Redesigning a minibinder against a universal stress protein from Halalkalicoccus

The target is a universal stress protein from Halalkalicoccus sp. NIPERK01, a member of a widespread family linked to survival under stress. The sequence used may be one domain of it.

Target sequence: MTIVAAIDIDDNAERIVSEAAELATAFDEDLHVVHVRELSELKQGPEGDAAVDRRSVQQQVRDEAARVASAITDDFTPIGLIGKPASEVVSYAASQDATYLVIGGTKQSPVGKAVFGNTTQQILLNAPCPVVTTPIAK

The site combines a helical face (Arg15, Glu19, Glu22, Leu23, Ala26, Phe27), a strand edge (Val131 to Thr133) and nearby loops carrying Phe116, Leu125 and Pro130. It is largely greasy, with acidic residues on the helix and exposed backbone along the strand.

The binder is an 89-residue minibinder. Its strand 1 lay along the target's strand edge, and its helix 2 sat against the helical face.

Starting binder sequence: SEPSVVIAMRGRARPADARRLARELAREAREILDEEGVRLPGDVEVQVVGPFPPDPDEPNEYLFLVVFPGARHLPVAVTVRVLEMLRAA

Structures and binding effects alike were computed, the latter from how the predicted complexes scored; nothing was measured. Each mutant was compared with the current lead, which at first was the starting design.

1. With p.Ile7Val/p.Val80Ser, the predicted affinity of the binder for the target stayed where it was, and the current lead was kept. Ile7, on strand 1, had rested on the target's Val132; Val7 met Pro130 instead. Val80, on helix 2, had covered the target's Phe27, while Ser80 made no lasting contact. The whole binder was also placed differently, so these contacts cannot be compared one for one, and they do not explain the even result.

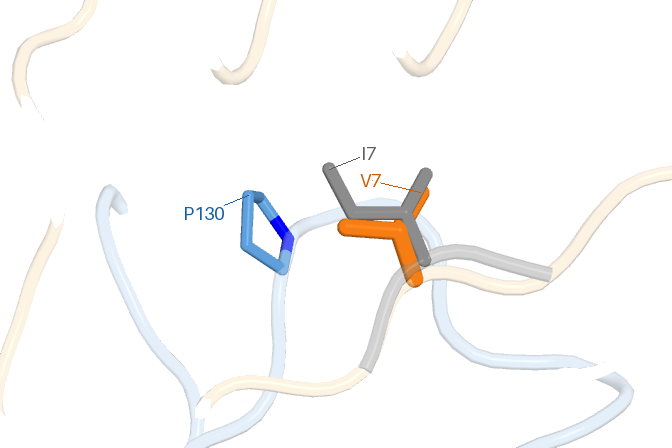
Close-up of p.Ile7Val, with the old side chain in gray, the new one in orange and the target's Pro130 in blue. These views use one predicted model apiece and draw its polar contacts as dashes; only those that persist from model to model count as bonds in the text.

2. Note: p.Val6Gln/p.Arg10Gln was expected to weaken the complex with the target, and neither change was kept. Both residues sit on strand 1. Val6 had touched the target's Phe116; Gln6 lost that contact but kept the backbone hydrogen bonding with Thr133. Gln10 still reached the backbone of Leu125 through its side chain, as Arg10 had. Polar glutamine probably suited the aromatic Phe116 less well than valine, although the two changes were not separated.

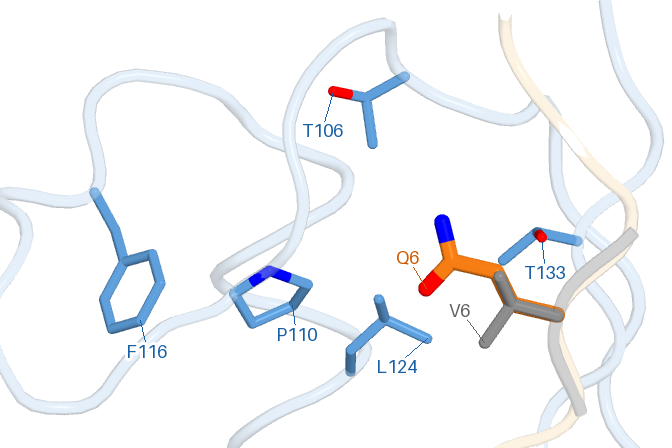
Close-up of p.Val6Gln, with the target's Thr106, Pro110, Phe116, Leu124 and Thr133.

3. From what the model said, p.Met9Asn likely enhanced binding, and the mutant became the current lead. Residue 9 is on strand 1, facing the target's Pro130. Methionine had touched that proline, and the smaller, polar asparagine did too. The listed contact was therefore the same before and after, and it does not explain the gain.

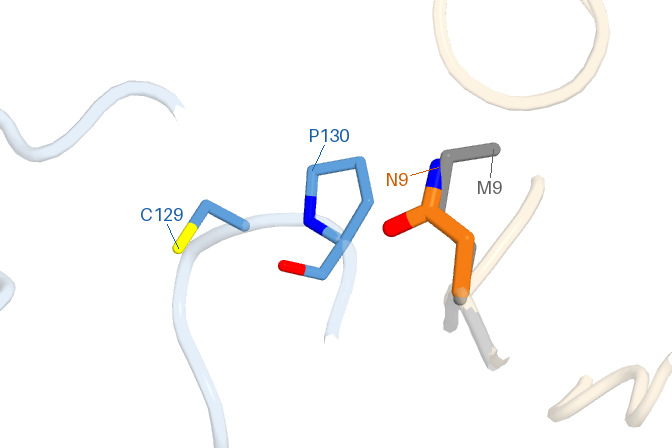
Close-up of p.Met9Asn, with the target's Cys129 and Pro130.

4. With p.Val6Ile/p.Leu63Val, the predicted affinity of the binder for the target fell, so the current lead stayed. Ile6 kept everything Val6 had: the contact with the target's Phe116 and the backbone hydrogen bonding with Thr133. On strand 3, Leu63 had touched Leu124, whereas the shorter Val63 met Leu125. That shift may have contributed, but the contacts do not settle which change was responsible.

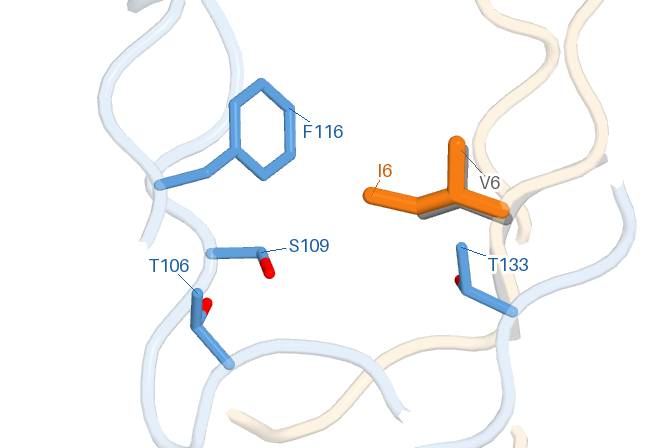
Close-up of p.Val6Ile, with the target's Thr106, Ser109, Phe116 and Thr133.

5. Note: p.Leu83Lys/p.Arg87His was expected to weaken the complex with the target severely, and both changes were dropped. Leu83, on helix 2, had sat among the target's Leu23, Phe27, Tyr100 and Val132, and Arg87, in the loop that follows, had lain against Tyr100. The model could not place this mutant reliably, so its new contacts cannot be read. A charged lysine in so greasy a setting is a plausible cause, though His87 came with it.

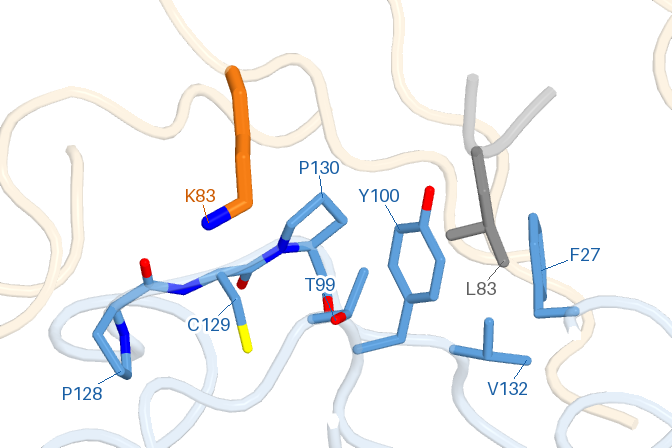
Close-up of p.Leu83Lys laid onto the earlier design's pose, with the target's Phe27, Thr99, Tyr100, Pro128, Cys129, Pro130 and Val132.

6. From what the model said, p.His73Arg likely had no effect on binding, and His73 was retained. This loop residue, just before helix 2, had hydrogen-bonded to the target's Glu19. Arg73 formed salt bridges with Glu19 and Glu22 and a hydrogen bond to Ser18. The positive charge suited the acidic helix on paper, yet brought no predicted gain; salt bridges at an exposed surface often add little.

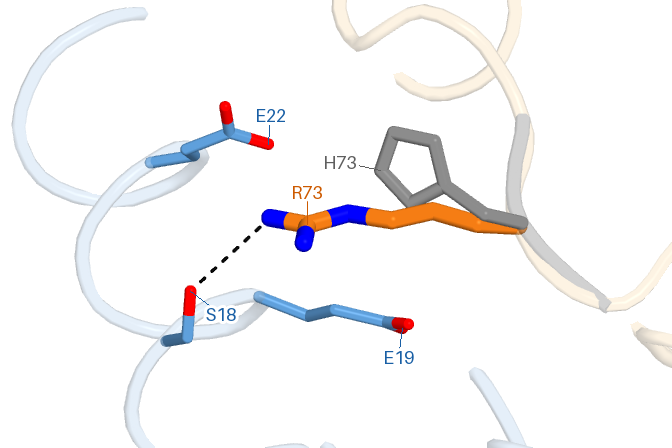
Close-up of p.His73Arg, with the target's Ser18, Glu19 and Glu22.

7. With p.Asn9Phe/p.Arg87Pro, the predicted affinity of the binder for the target rose, and both changes passed into the current lead. Phe9, on strand 1, still touched the target's Pro130, now with a large aromatic ring. In the loop after helix 2, Pro87 gave up the contact Arg87 had made with Tyr100, while the neighbouring Leu86 gained one with Pro130. More greasy surface around Pro130 may have helped, but the two changes were never tested apart.

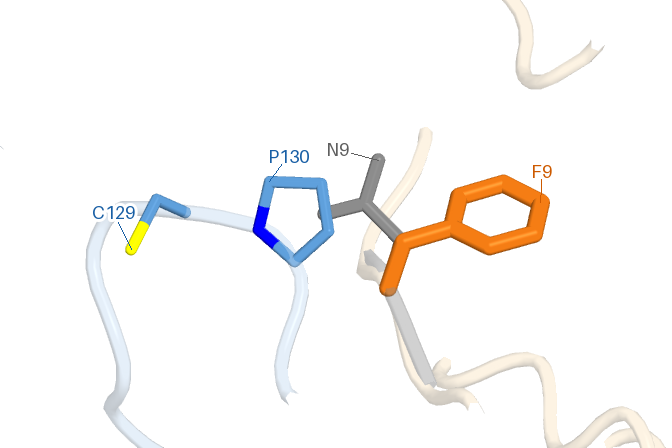
Close-up of p.Asn9Phe, with the target's Cys129 and Pro130.

8. Note: p.Arg10Asp/p.Leu74Ile was expected to weaken the complex with the target severely, and the current lead stood. Arg10, on strand 1, had used its side chain to hydrogen-bond to the backbone of the target's Leu125 and Ala127, and had lain against Asn126. Leu74, in the loop before helix 2, had only grazed Glu19. No trustworthy placement emerged for the mutant. Replacing a long, positive side chain with a short, negative one is the likelier cause, though the pair was not split.

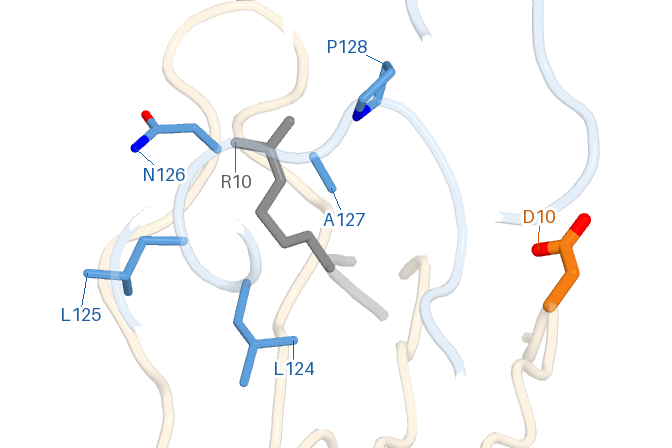
Close-up of p.Arg10Asp laid onto the earlier design's pose, with the target's Leu124, Leu125, Asn126, Ala127 and Pro128.

9. From what the model said, p.Ala71Ile/p.Val76Leu likely diminished binding by a wide margin, and neither change was kept. Residue 71, in a loop, made only marginal contact with the target's Pro135 before and after. On helix 2, Leu76 kept Val76's contacts with Glu22 and Leu23 and added Ala26. Elsewhere, Thr79 lost Leu23 and Leu86 lost Pro130. The added bulk may have disturbed a close fit, but which residue did so is unresolved.

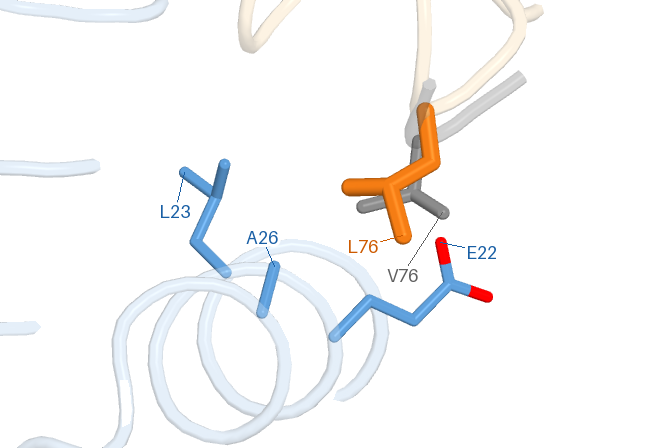
Close-up of p.Val76Leu, with the target's Glu22, Leu23 and Ala26.

10. With p.His73Arg, tried again now that the current lead carried Phe9 and Pro87, the predicted affinity of the binder for the target stayed where it was. His73 therefore remained. Its hydrogen bond to the target's Glu19 gave way to a salt bridge with Glu22 and hydrogen bonds to Ser18, and Ser1 picked up a hydrogen bond to the backbone of Gln108. As before, the extra polar contacts probably replaced others of similar worth.

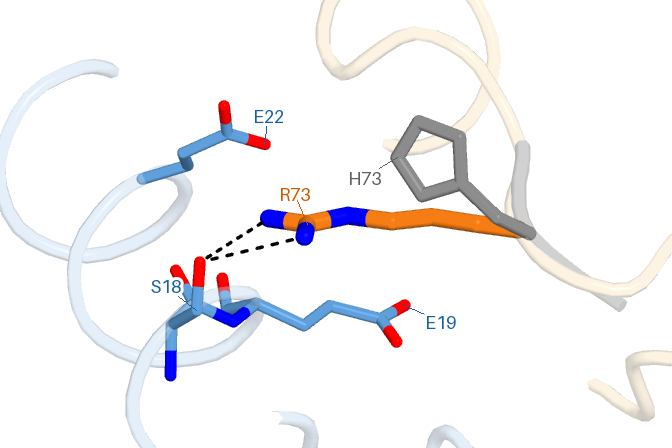
Close-up of p.His73Arg in the later design, with the target's Ser18, Glu19 and Glu22.

11. Note: p.Ser1Asn/p.Pro56Ala was expected to leave the complex with the target unchanged, and the current lead was kept. Ser1, at the binder's start, had rested on the target's Gln108; the larger Asn1 also reached Ser109 and Pro110. Residue 56, in a loop, made no lasting contact in either form. The wider reach at residue 1 probably counted for little at the rim of the interface.

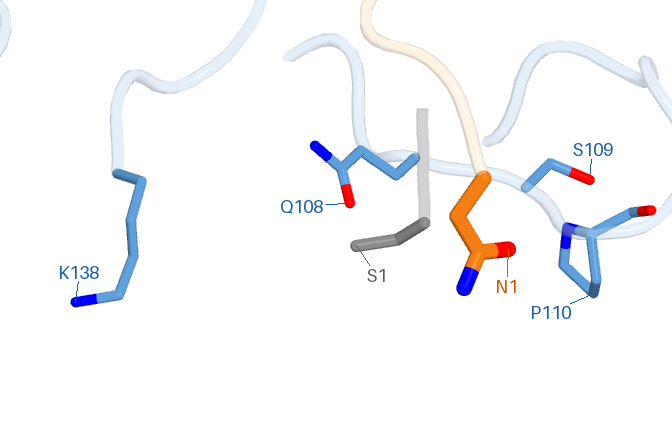
Close-up of p.Ser1Asn, with the target's Gln108, Ser109, Pro110 and Lys138.

12. From what the model said, p.Glu2Pro likely had no effect on binding, and Glu2 stayed. Glu2, in the opening loop, had only brushed the target's Lys107 and Gln108, and Pro2 brushed Gln108 alone. Losing the negative charge near Lys107 probably cost little because the contact was so slight.

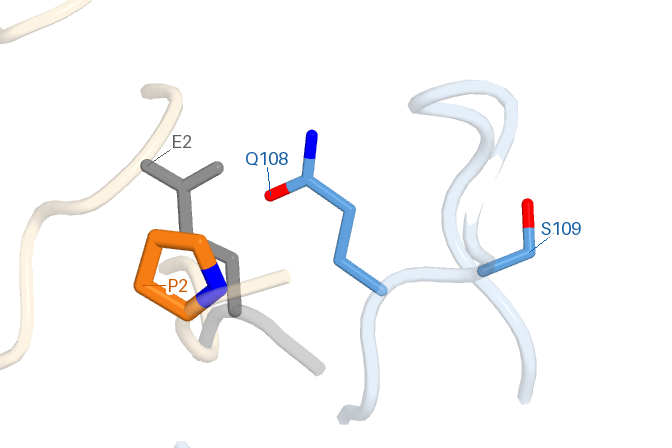
Close-up of p.Glu2Pro, with the target's Gln108 and Ser109.

13. With p.Ala8Ser/p.His73Asn, the predicted affinity of the binder for the target fell, and both changes were set aside. On strand 1, Ser8 kept Ala8's backbone pairing with the target's Val131 and added a side-chain hydrogen bond to that residue's backbone. In the loop, Asn73 lost the hydrogen bond His73 had made to Glu19, and Leu63 lost Leu124. Those losses may have outweighed the gain, but the changes were not separated.

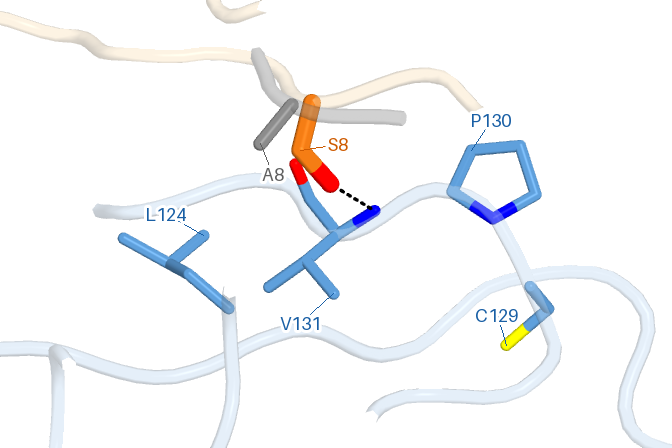
Close-up of p.Ala8Ser, with the target's Leu124, Cys129, Pro130 and Val131.

14. Note: p.Leu83Tyr was expected to weaken the complex with the target severely, and Leu83 was kept. This change stood alone. Leu83, on helix 2, had touched the target's Leu23, Phe27, Tyr100 and Val132; Tyr83 held none of them. The binder shifted, and Glu84 lost Phe27 as well. The bulkier, partly polar tyrosine probably did not fit the space leucine had filled.

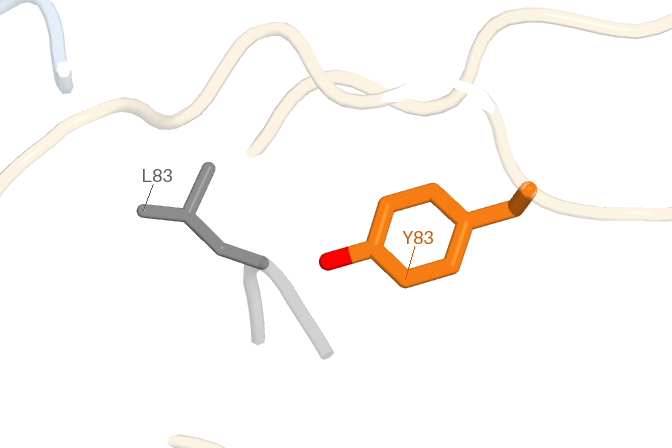
Close-up of p.Leu83Tyr, with the old binder laid onto the new pose; no target residue is near enough to be drawn.

15. From what the model said, p.Val80Leu likely diminished binding by a wide margin, and Val80 remained. Also a lone change on helix 2, Leu80 kept the contact with the target's Phe27 and added Ala26. Meanwhile Leu83 lost Leu23, Glu84 lost Phe27 and Leu63 lost Leu124. The longer side chain was probably too large for a tight spot, costing its neighbours more than it gained.

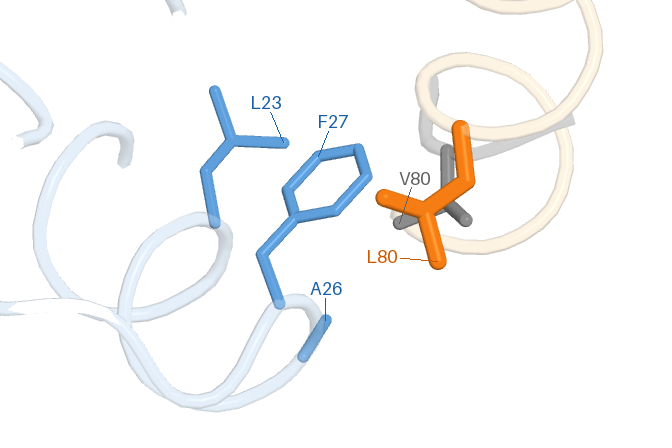
Close-up of p.Val80Leu, with the target's Leu23, Ala26 and Phe27.

16. With p.Ser1Tyr/p.Phe52Met, the predicted affinity of the binder for the target stayed where it was, so the current lead was unchanged. Tyr1 spread from the target's Gln108 to Lys107, Ser109 and Pro110. In a loop, Met52 kept Phe52's contact with Leu125. Arg72 no longer sat near the like-charged Arg15. The new contacts at residue 1 were probably too peripheral to matter.

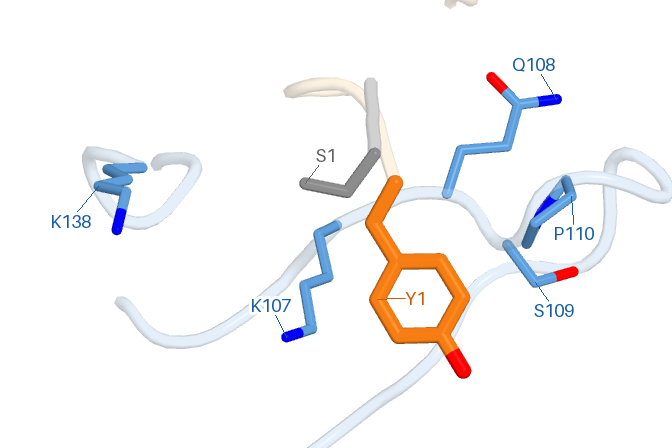
Close-up of p.Ser1Tyr, with the target's Lys107, Gln108, Ser109, Pro110 and Lys138.

17. Note: p.Arg10Lys/p.Leu86Phe was expected to weaken the complex with the target, and neither change was adopted. Lys10, on strand 1, kept the side-chain hydrogen bonds to the backbone of the target's Leu125 and Ala127 but lost Arg10's contact with Asn126. In the loop after helix 2, Phe86 lost Leu86's contact with Pro130, and Leu63 lost Leu124. Lysine's slimmer end may cover less surface than arginine's, but the blame cannot be divided.

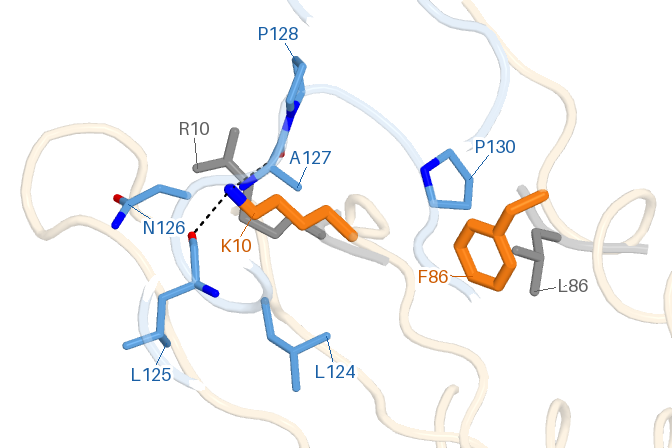
Close-up of p.Arg10Lys/p.Leu86Phe, with the target's Leu124, Leu125, Asn126, Ala127, Pro128 and Pro130.

The best design overall was the mutant from paragraph 7, which differs from the start by p.Met9Phe/p.Arg87Pro. It was predicted to bind far better than the starting design, in a confidently modelled complex.

Final binder sequence: SEPSVVIAFRGRARPADARRLARELAREAREILDEEGVRLPGDVEVQVVGPFPPDPDEPNEYLFLVVFPGARHLPVAVTVRVLEMLPAA

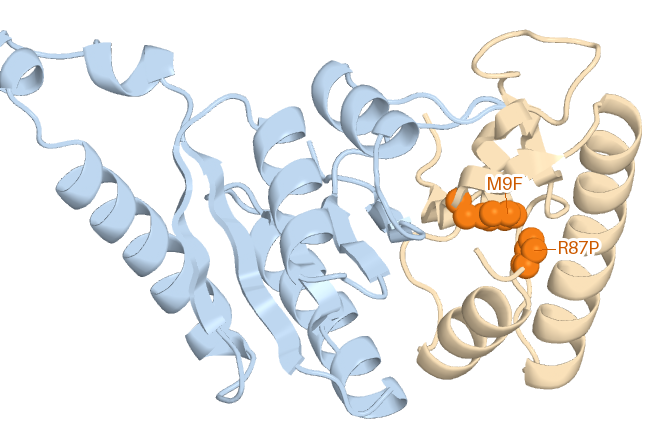
The whole final complex, with the target in pale blue, the binder in pale orange and the side chains that differ from the start as orange spheres.

What this target wants from a binder, as far as the predictions go, is a greasy helix of the right size beside a well-paired strand. Helix 2 carries much of the interface. Leucine is favored at residue 83, among Leu23, Phe27, Tyr100 and Val132: tyrosine alone was far worse, as was lysine alongside another change. Valine is favored at residue 80, where leucine alone was far worse; serine was tolerated there, but only with a second change and a different pose. Valine also looks the safer choice at residue 76, though leucine was tried only in company.

On strand 1, the predictions favor keeping the backbone pairing with Val131 and Thr133. Valine at residue 6 and arginine at residue 10 were never bettered, but every alternative arrived with another change. Residue 9, facing Pro130, improved from methionine to asparagine, then to phenylalanine together with Pro87, so greasiness alone does not explain it.

At the edges, the predictions leave more freedom. Residues 1 and 2 accepted quite different side chains without gain, and residue 73 accepted arginine in place of histidine, though extra salt bridges to the acidic helix brought no benefit. What the predictions most advise against is added bulk or charge where helix 2 meets the target's greasy face.